# Nanobody edits at a basic surface of thioredoxin-interacting protein

This site on thioredoxin-interacting protein posed a problem of mixed chemistry. Lysine, arginine and histidine side chains lay among nonpolar residues on its strands and loops, so a binder had to cover greasy surface while accommodating groups that are costly to remove from water.

Target sequence: MVIVRPGNKYEYKFSFGLPEGPLGTSFKEKYGCVDYWVKAFLDRPSQPTQETKKHFEVMELVDINSPDLMAPVSAKKEKKVSCMFIPDGRVSVSARIDRKGFCEGDDISTHADFANTCSHIVVPKAAIVARHTYLANGQTKVLTQKLSSVRGNHIISGTCSSWRGKNLRVQKTRLSILGCNIFRVEYSLLICVSVPGSKKVILDLPLVIGSRSGLSSQSSSMASRASSEMSWIDLNIPDTPEAPPCYMDIIPEDH

Starting nanobody (VHH): QVQLQESGGGLVQAGGSLRLSCVASGRSLSDYDMVWFRQAPGKERKFVAAIDDGITDYAESVKGRFTISRDNAKNTVHLQMNSLKPEDTAVYYCHSEDDFTGDSYWGKGTQVTVSS

Co-folded model of the target and the binder:
């Protein structure tokens, strides 16, 4: 039993572990949200319960130094060009990047080969694209956002071109969200060769945007990030000794 | 939402000129390819001209007669059509597409009629 005297300030520190099992990443987006908070209550006889609420964030940690994310990614694609069903040569692209996982501020060094046998001038382009996928009630909504982009020199008919380490910077963006069952954030490096007025050749190299958190494990990292401390609580408490009740809840909120 | 509005169509004698405009609203077109198409009655829509970052391309049937240009400050694309022929008669459509997201927008079209 703790006696709390009138006119005094008291500070209480507490900690608790998050529930076992996977927790969804905190987010607030157009089609849904997941929000985490704790409440603290002060119950005094003959007075209304006082409460305070503190929000906290849960984040999926993605270590970009895992073996799968350090492995190279490559792809190639070729497309016939036609106008009104008349063949007009081909456009091809192949590309490679040295790894799949990156952090904010990294450069993606892109190696690519382009060939143009069609009668048009073509322009190679690349962009980092984010794909936000919402999953609810057997339905899926996908929103696509273009991030960093670059343009290469045009390629005239009958010629080839190459990129030898053409860089795209990973700008500040949301980390990949791969383990949440209602919302995913996935990244790709798209390489596009467009023929104006015709179909495009689009090459998709999957990416993962994560952290260099070599210090975290899932349980250790969640406990470290999920620990919460109540800020200062200023209370006027009667001079009558009583045991203060104190309890906390963790409630994920879905919209 | 991006909306495209064509203007400048009309009736013209063979050998004459028209200038089409396509004004975009809702967002800047500087990030998009801009393409003119045309559709004659009972025929499929055909490529006419395109502009991407100053690089232009033309259908063979209009090279030397048509010129595409872009005014990014006014979010507008123009098609200058000179030496018009009766076979240029069609509804002309402005089209914009983002290469990476697949967002695609069409105008309602403007009629061009070339009399002989």
């Amino acid at each position: 039993m703790v006696i709390v005297r009138p006119g005094n300030k008291y500070e209480y520190k507490f900690s608790f572990g998050l529930p076992e099992g996977p927790l969804g990443t905190s987010f607030k987006e157009k089609y849904g949200c997941v929000d985490y908070w704790v409440k603290a209550f002060l119950d005094r006889p003959s007075q209304p319960t006082q409460e305070t609420k503190k929000h906290f964030e849960v984040m999926e940690l993605v270590d970009i130094n895992s073996p799968d994310l350090m492995a190279p990614v490559s792809a190639k694609k070729e497309k016939k060009v036609s106008c009104m069903f008349i063949p007009d040569g081909r456009v091809s692209v192949s590309a490679r990047i040295d790894r799949k996982g990156f952090c904010e501020g990294d450069d993606i060094s892109t190696h690519a080969d382009f060939a143009n046998t069609c009668s048009h001038i073509v322009v190679p382009k690349a962009a980092i694209v984010a794909r936000h996928t919402y999953l609810a009630n057997g339905q899926t909504k996908v929103l696509t956002q273009k991030l960093s982009s670059v343009r290469g020199n045009h390629i005239i008919s009958g010629t080839c071109s190459s990129w030898r380490g053409k860089n795209l910077r990973v700008q500040k963006t949301r980390l990949s969200i791969l383990g949440c069952n209602i919302f995913r954030v996935e990244y790709s490096l798209l390489i596009c060769v467009s023929v104006p007025g015709s179909k495009k050749v689009i090459l998709d190299l999957p990416l993962v945007i994560g952290s260099r958190s070599g210090l975290s494990s899932q349980s250790s990292s969640m406990a470290s990030r999920a620990s919460s401390e109540m800020s200062w609580i200023d209370l006027n408490i009667p001079d009558t000794p009583e045991a203060p009740p104190c309890y906390m809840d963790i409630i994920p909120e879905d919209h | 939402q991006v909306q495209l509005q064509e203007s400048g169509g009309g009736l013209v004698q063979a050998g004459g000129s028209l200038r089409l405009s396509c004004v975009a609203s809702g967002r800047s077109l500087s990030d998009y390819d801009m393409v003119w198409f045309r559709q004659a009655p009972g025929k499929e829509r055909k490529f006419v001209a395109a502009i991407d970052d100053g690089i232009t391309d033309y259908a063979e049937s209009v090279k030397g007669r048509f010129t595409i240009s872009r005014d990014n400050a006014k979010n507008t694309v123009h098609l200058q059509m000179n030496s018009l022929k009766p076979e240029d008669t069609a509804v002309y459509y402005c089209h914009s597409e983002d290469d990476f997201t697949g967002d695609s927008y069409w105008g309602k079209g403007t009629q061009v009629t070339v009399s002989s």

All structures and binding outcomes were computed, and none was measured. Residues are numbered sequentially along each chain, without an antibody numbering scheme. Each variant was built on and compared with the baseline, the best design up to that point.

## 1. Asp52 to Met, Asp53 to Asn, Asp99 to Lys

Changing Asp52 to Met and Asp53 to Asn in CDR2, with Asp99 to Lys in CDR3, was predicted to weaken binding. In the baseline, Asp52 formed salt bridges with target Lys125 and Arg151, Asp53 lay against that arginine, and Asp99 paired with target Lys125 and Lys200. The variant could not be placed reliably and was dropped. Removing acids and adding a base plausibly suited this positive surface poorly.

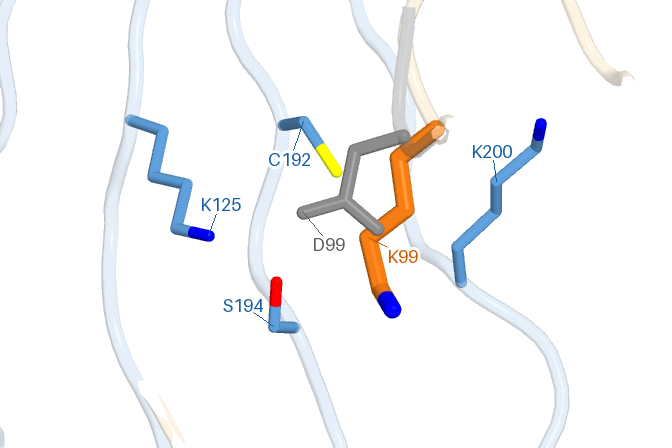
Asp99 to Lys, with the old side chain in gray, the new in orange, and target Lys125, Cys192, Ser194 and Lys200 in blue. In every panel, a dashed line is a polar contact in that particular model; a bond that most other predictions lack is treated as absent in the text.

## 2. Asp52 to Lys, Asp99 to Lys

With Asp52 to Lys and Asp99 to Lys, the design ranked far lower, and the baseline stood. Both aspartates had paired with target Lys125, so charge repulsion was a likely cause, although no dependable binding geometry emerged to confirm it.

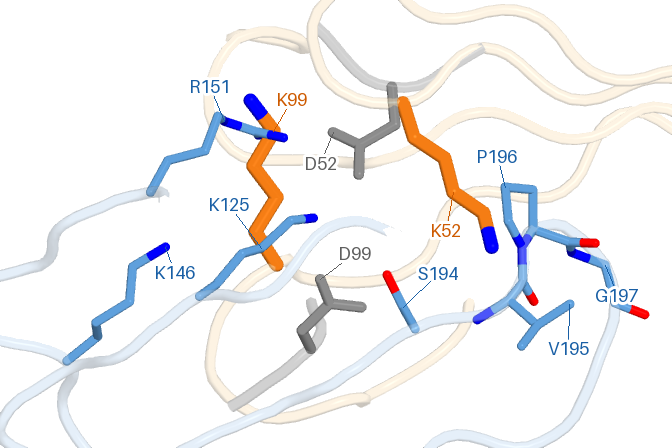
Asp52 to Lys and Asp99 to Lys, overlaid on the baseline pose, with target residues including Lys125, Lys146 and Arg151.

## 3. Glu97 to Gln

The CDR3 edit Glu97 to Gln left predicted binding essentially unchanged and was not kept. The glutamate had formed a salt bridge with target Lys200, whereas the glutamine made no lasting contact. That bridge appeared dispensable, perhaps because binder Asp99 also engaged the lysine.

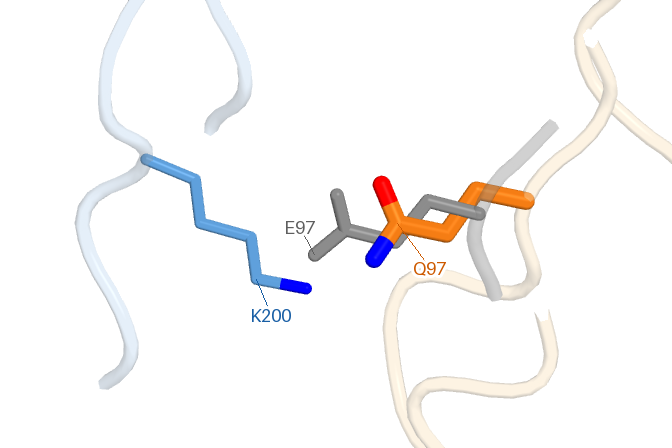
Glu97 to Gln, shown with target Lys200.

## 4. Asp52 to Ile, Asp99 to Ile

Together, Asp52 to Ile and Asp99 to Ile were predicted to destabilize the complex greatly, and both were discarded. The nanobody's placement became uncertain. Isoleucine cannot replace the salt bridges to target Lys125, Arg151 and Lys200, which suggested that losing these polar partners was costly even without charge reversal.

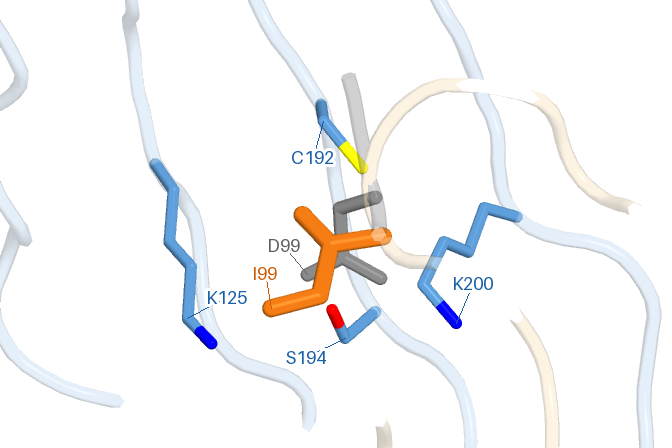
Asp99 to Ile, shown with target Lys125, Cys192, Ser194 and Lys200.

## 5. Asp31 to Trp, Asp53 to Gln

A variant combining Asp31 to Trp in CDR1 with Asp53 to Gln ranked about level with the baseline, which was retained. Neither residue at binder position 31 engaged the target consistently. Gln53 stayed against target Arg151 and added a hydrogen bond to it. Binder Phe37 also reached target Gly197, and binder Asp99 gained a backbone hydrogen bond to target Lys200, but these additions brought no evident benefit.

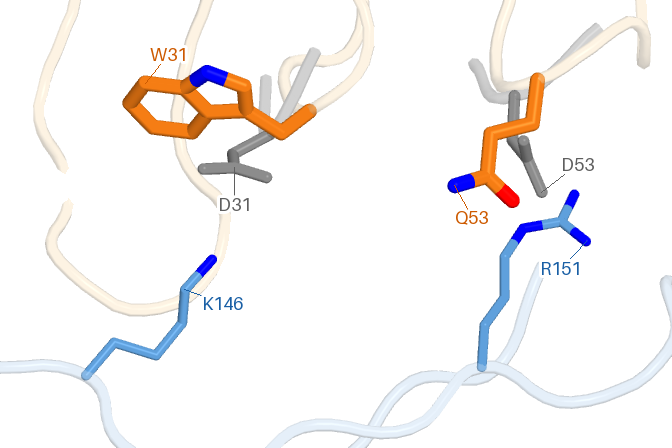
Asp31 to Trp and Asp53 to Gln, with target Lys146 and Arg151.

## 6. Asp33 to Glu, Asp99 to Tyr

Asp33 to Glu in CDR1, paired with Asp99 to Tyr, was predicted to improve binding greatly, and this variant became the baseline. Asp33 had formed a salt bridge with target Lys125. Longer by a methylene, Glu33 instead paired with target Lys200, rested on Pro196 and hydrogen-bonded to the backbone of Gly197. Tyr99 lay against the same lysine, giving up the salt bridges of Asp99.

Elsewhere, binder Asp52 met target Pro196, binder Asp53 hydrogen-bonded to target His154, and binder Ile55 reached target Val123, while binder Glu97 lost its salt bridge. Glu33 may have anchored the target loop and freed position 99 from supplying a charge, but neither edit was tested alone.

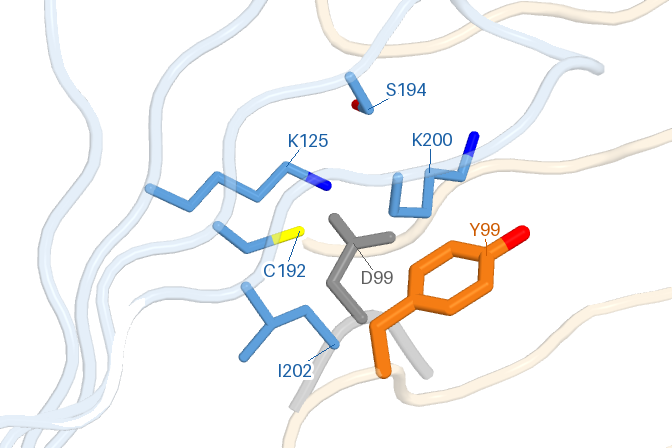
Asp99 to Tyr, with target residues including Lys125, Lys200 and Ile202.

## 7. Tyr32 to His, Ile55 to Val, Gly102 to Lys

Tyr32 to His in CDR1, Ile55 to Val in CDR2 and Gly102 to Lys in CDR3 were jointly predicted to strengthen binding, and all were carried forward. His32 lost the tyrosine's hydrogen bond to target Lys146, but binder Asp31 gained a salt bridge to that lysine, possibly a favorable exchange. Like the isoleucine, Val55 touched target Ile121, Val123, His154 and Pro196. Binder position 102 had no persistent contact before or after. The gain could not be assigned to any single edit.

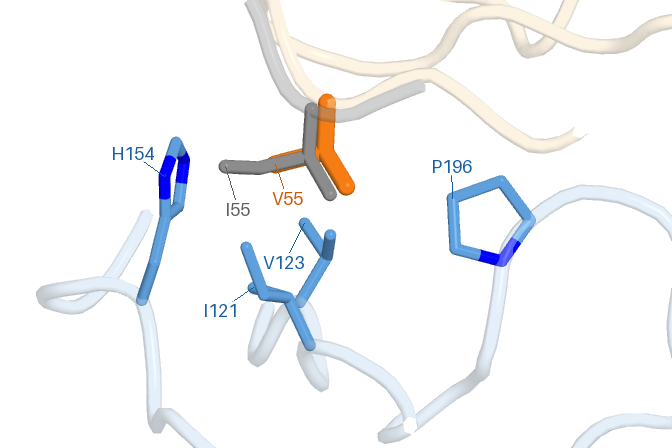
Ile55 to Val, with target Ile121, Val123, His154 and Pro196.

## 8. Asp31 to Asn

On its own, Asp31 to Asn was expected to hurt, so the aspartate stayed. Its salt bridge with target Lys146 gave way to a backbone hydrogen bond with target Arg151. Because the two side chains are similar in size, the result pointed to charge. Replacing Asp31 had seemed harmless in variant 5, before this bridge existed, so a position's value probably depended on its neighbors.

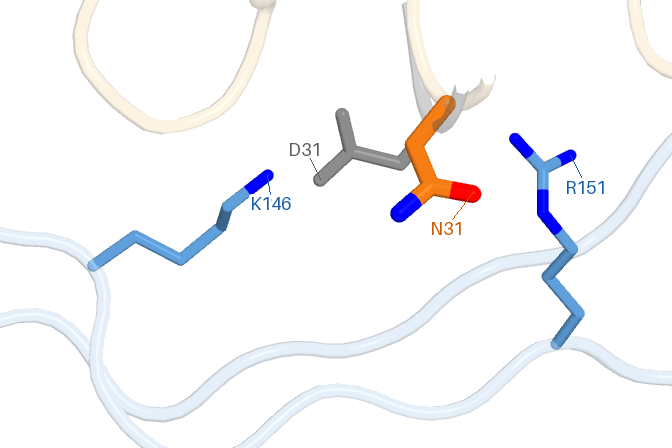
Asp31 to Asn, shown with target Lys146 and Arg151.

## 9. Ala50 to Ile, Asp53 to Ala, Val55 to Lys

The CDR2 edits Ala50 to Ile, Asp53 to Ala and Val55 to Lys were predicted to impair binding severely and were rejected. Ala50 had sat against target Pro196, while binder Asp53 by now had a salt bridge to target Arg151 and hydrogen bonds to His154. No trustworthy arrangement was found for the variant. Crowding at the proline, lost polar bonds and a charge on the largely nonpolar patch beneath binder Val55 were all possible causes.

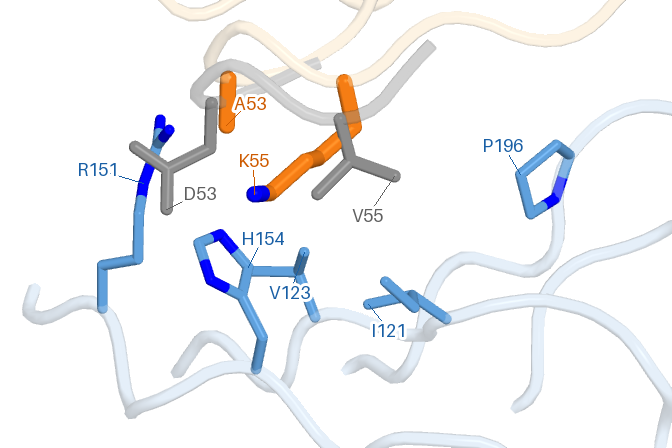
Val55 to Lys and Asp53 to Ala, with target Ile121, Val123, Arg151, His154 and Pro196.

## 10. Asp53 to Ser

Asp53 to Ser made little difference to the ranking and was not adopted. Serine stayed against target Arg151, with a hydrogen bond replacing the salt bridge, and lost the bonds to target His154. A neutral polar group apparently sufficed here, consistent with the glutamine in variant 5.

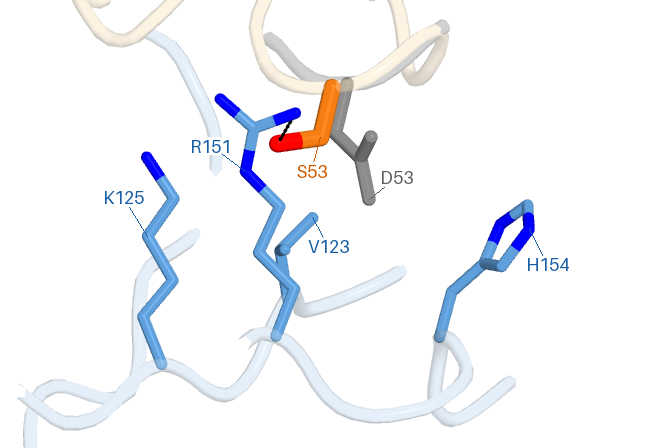
Asp53 to Ser, with target Val123, Lys125, Arg151 and His154.

## 11. Asp53 to Lys, Phe100 to Asp

Combining Asp53 to Lys with Phe100 to Asp was predicted to destabilize the complex sharply, leaving the baseline in place. From CDR3, Phe100 had covered target Ala126, Ala127, Leu190 and Cys192, along with Lys125 and Lys146. Aspartate probably matched that nonpolar patch poorly despite the flanking lysines, and binder Lys53 may have repelled target Arg151. The modelled complex was too uncertain to check either idea.

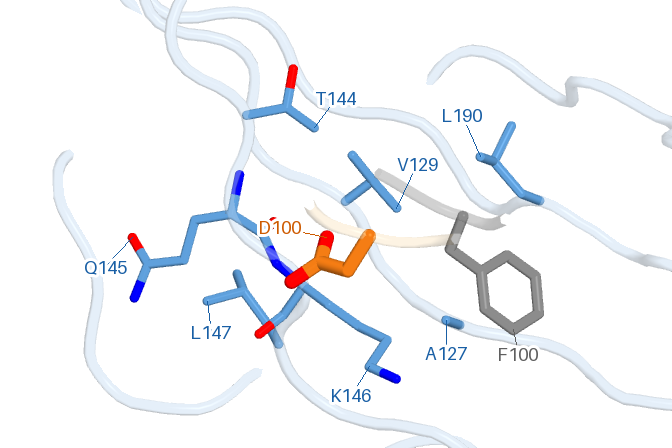
Phe100 to Asp, overlaid on the baseline pose, with target residues including Ala127, Val129, Lys146 and Leu190.

## 12. Ala50 to Tyr, Asp52 to Tyr, Phe100 to Leu

The variant carrying Ala50 to Tyr, Asp52 to Tyr and Phe100 to Leu ranked far lower and was set aside. Tyr50 still touched target Pro196, and binder Tyr52 lay against target Val123 and Lys125 without the former salt bridge. Of the phenylalanine's target partners, Leu100 kept only Ala127 and Lys146.

The nanobody also shifted, and its Glu33 left target Pro196 and Gly197 while gaining a hydrogen bond to Ser194. Extra bulk in CDR2, the missing charge and reduced coverage by CDR3 could each have contributed.

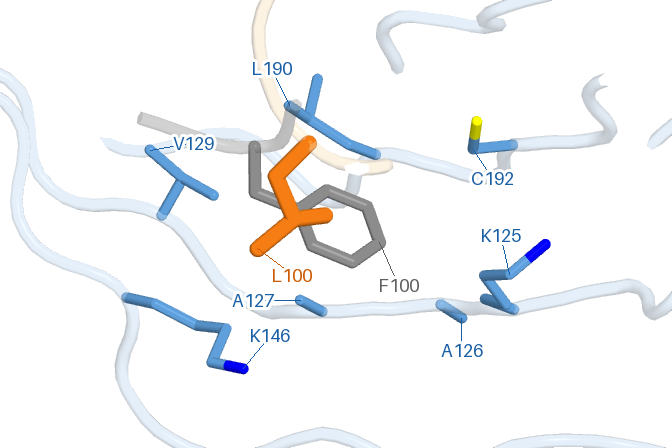
Phe100 to Leu, with target residues including Ala127, Lys146, Leu190 and Cys192.

## 13. Glu33 to Asp, Asp53 to Arg, Val55 to Glu

Much weaker binding was predicted for Glu33 to Asp, Asp53 to Arg and Val55 to Glu, and none was kept. Asp33 returned to target Lys125, abandoning Pro196, Gly197 and Lys200. Binder Arg53 brought a like charge close to target Arg151, and binder Glu55 retained only target His154 among the valine's partners. Any of these changes might have explained the decline.

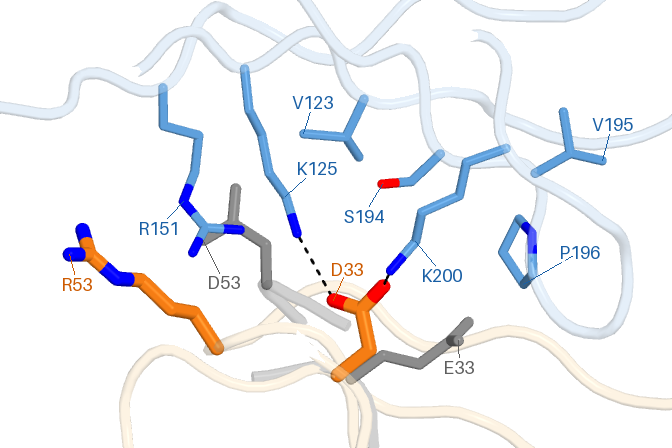
Glu33 to Asp and Asp53 to Arg, with target residues including Lys125, Arg151, Pro196 and Lys200.

## 14. Tyr99 to Asn

Tyr99 to Asn was predicted to stabilize the complex and was adopted. In the baseline, the tyrosine hydrogen-bonded to target Lys125 and lay against Lys125, Cys192 and Lys200. Asparagine did the same, so the contacts did not explain the gain, though an aromatic ring was evidently unnecessary.

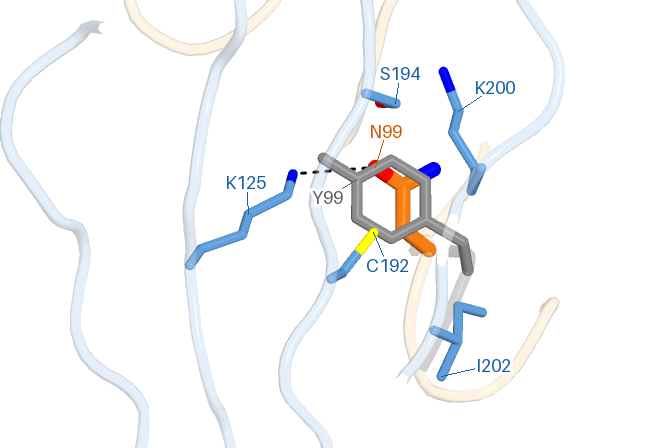
Tyr99 to Asn, with target Lys125, Cys192, Ser194, Lys200 and Ile202.

## The resulting design

Variant 14 was the best overall and ranked far higher than the start. Its net edits were Tyr32 to His, Asp33 to Glu, Ile55 to Val, Asp99 to Asn and Gly102 to Lys.

Final sequence: QVQLQESGGGLVQAGGSLRLSCVASGRSLSDHEMVWFRQAPGKERKFVAAIDDGVTDYAESVKGRFTISRDNAKNTVHLQMNSLKPEDTAVYYCHSEDNFTKDSYWGKGTQVTVSS

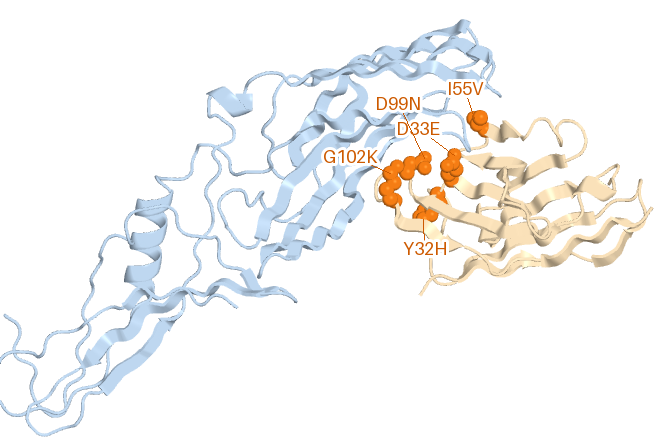
The whole final complex, with the target in pale blue, the binder in pale orange and side chains that differ from the start as orange spheres.

## What the target wanted

The predictions favored well-placed acids on the binder: Asp31 facing target Lys146, Glu33 reaching target Lys200 and its loop, and Asp52 facing target Lys125. Of these, only Asp31 was tested alone. Neutral polar side chains sufficed at binder positions 53 and 99, with asparagine preferred to tyrosine at 99.

The favored designs also kept nonpolar side chains on nonpolar surface: aromatic Phe100 over target Ala127 and Leu190, aliphatic Val55 against target Ile121 and Val123, and small Ala50 beside target Pro196. Combined edits suggested avoiding positive charge at binder positions 52, 53 and 99, either charge at 55, bulk at 50, and loss of the acid at 52 or the ring at 100.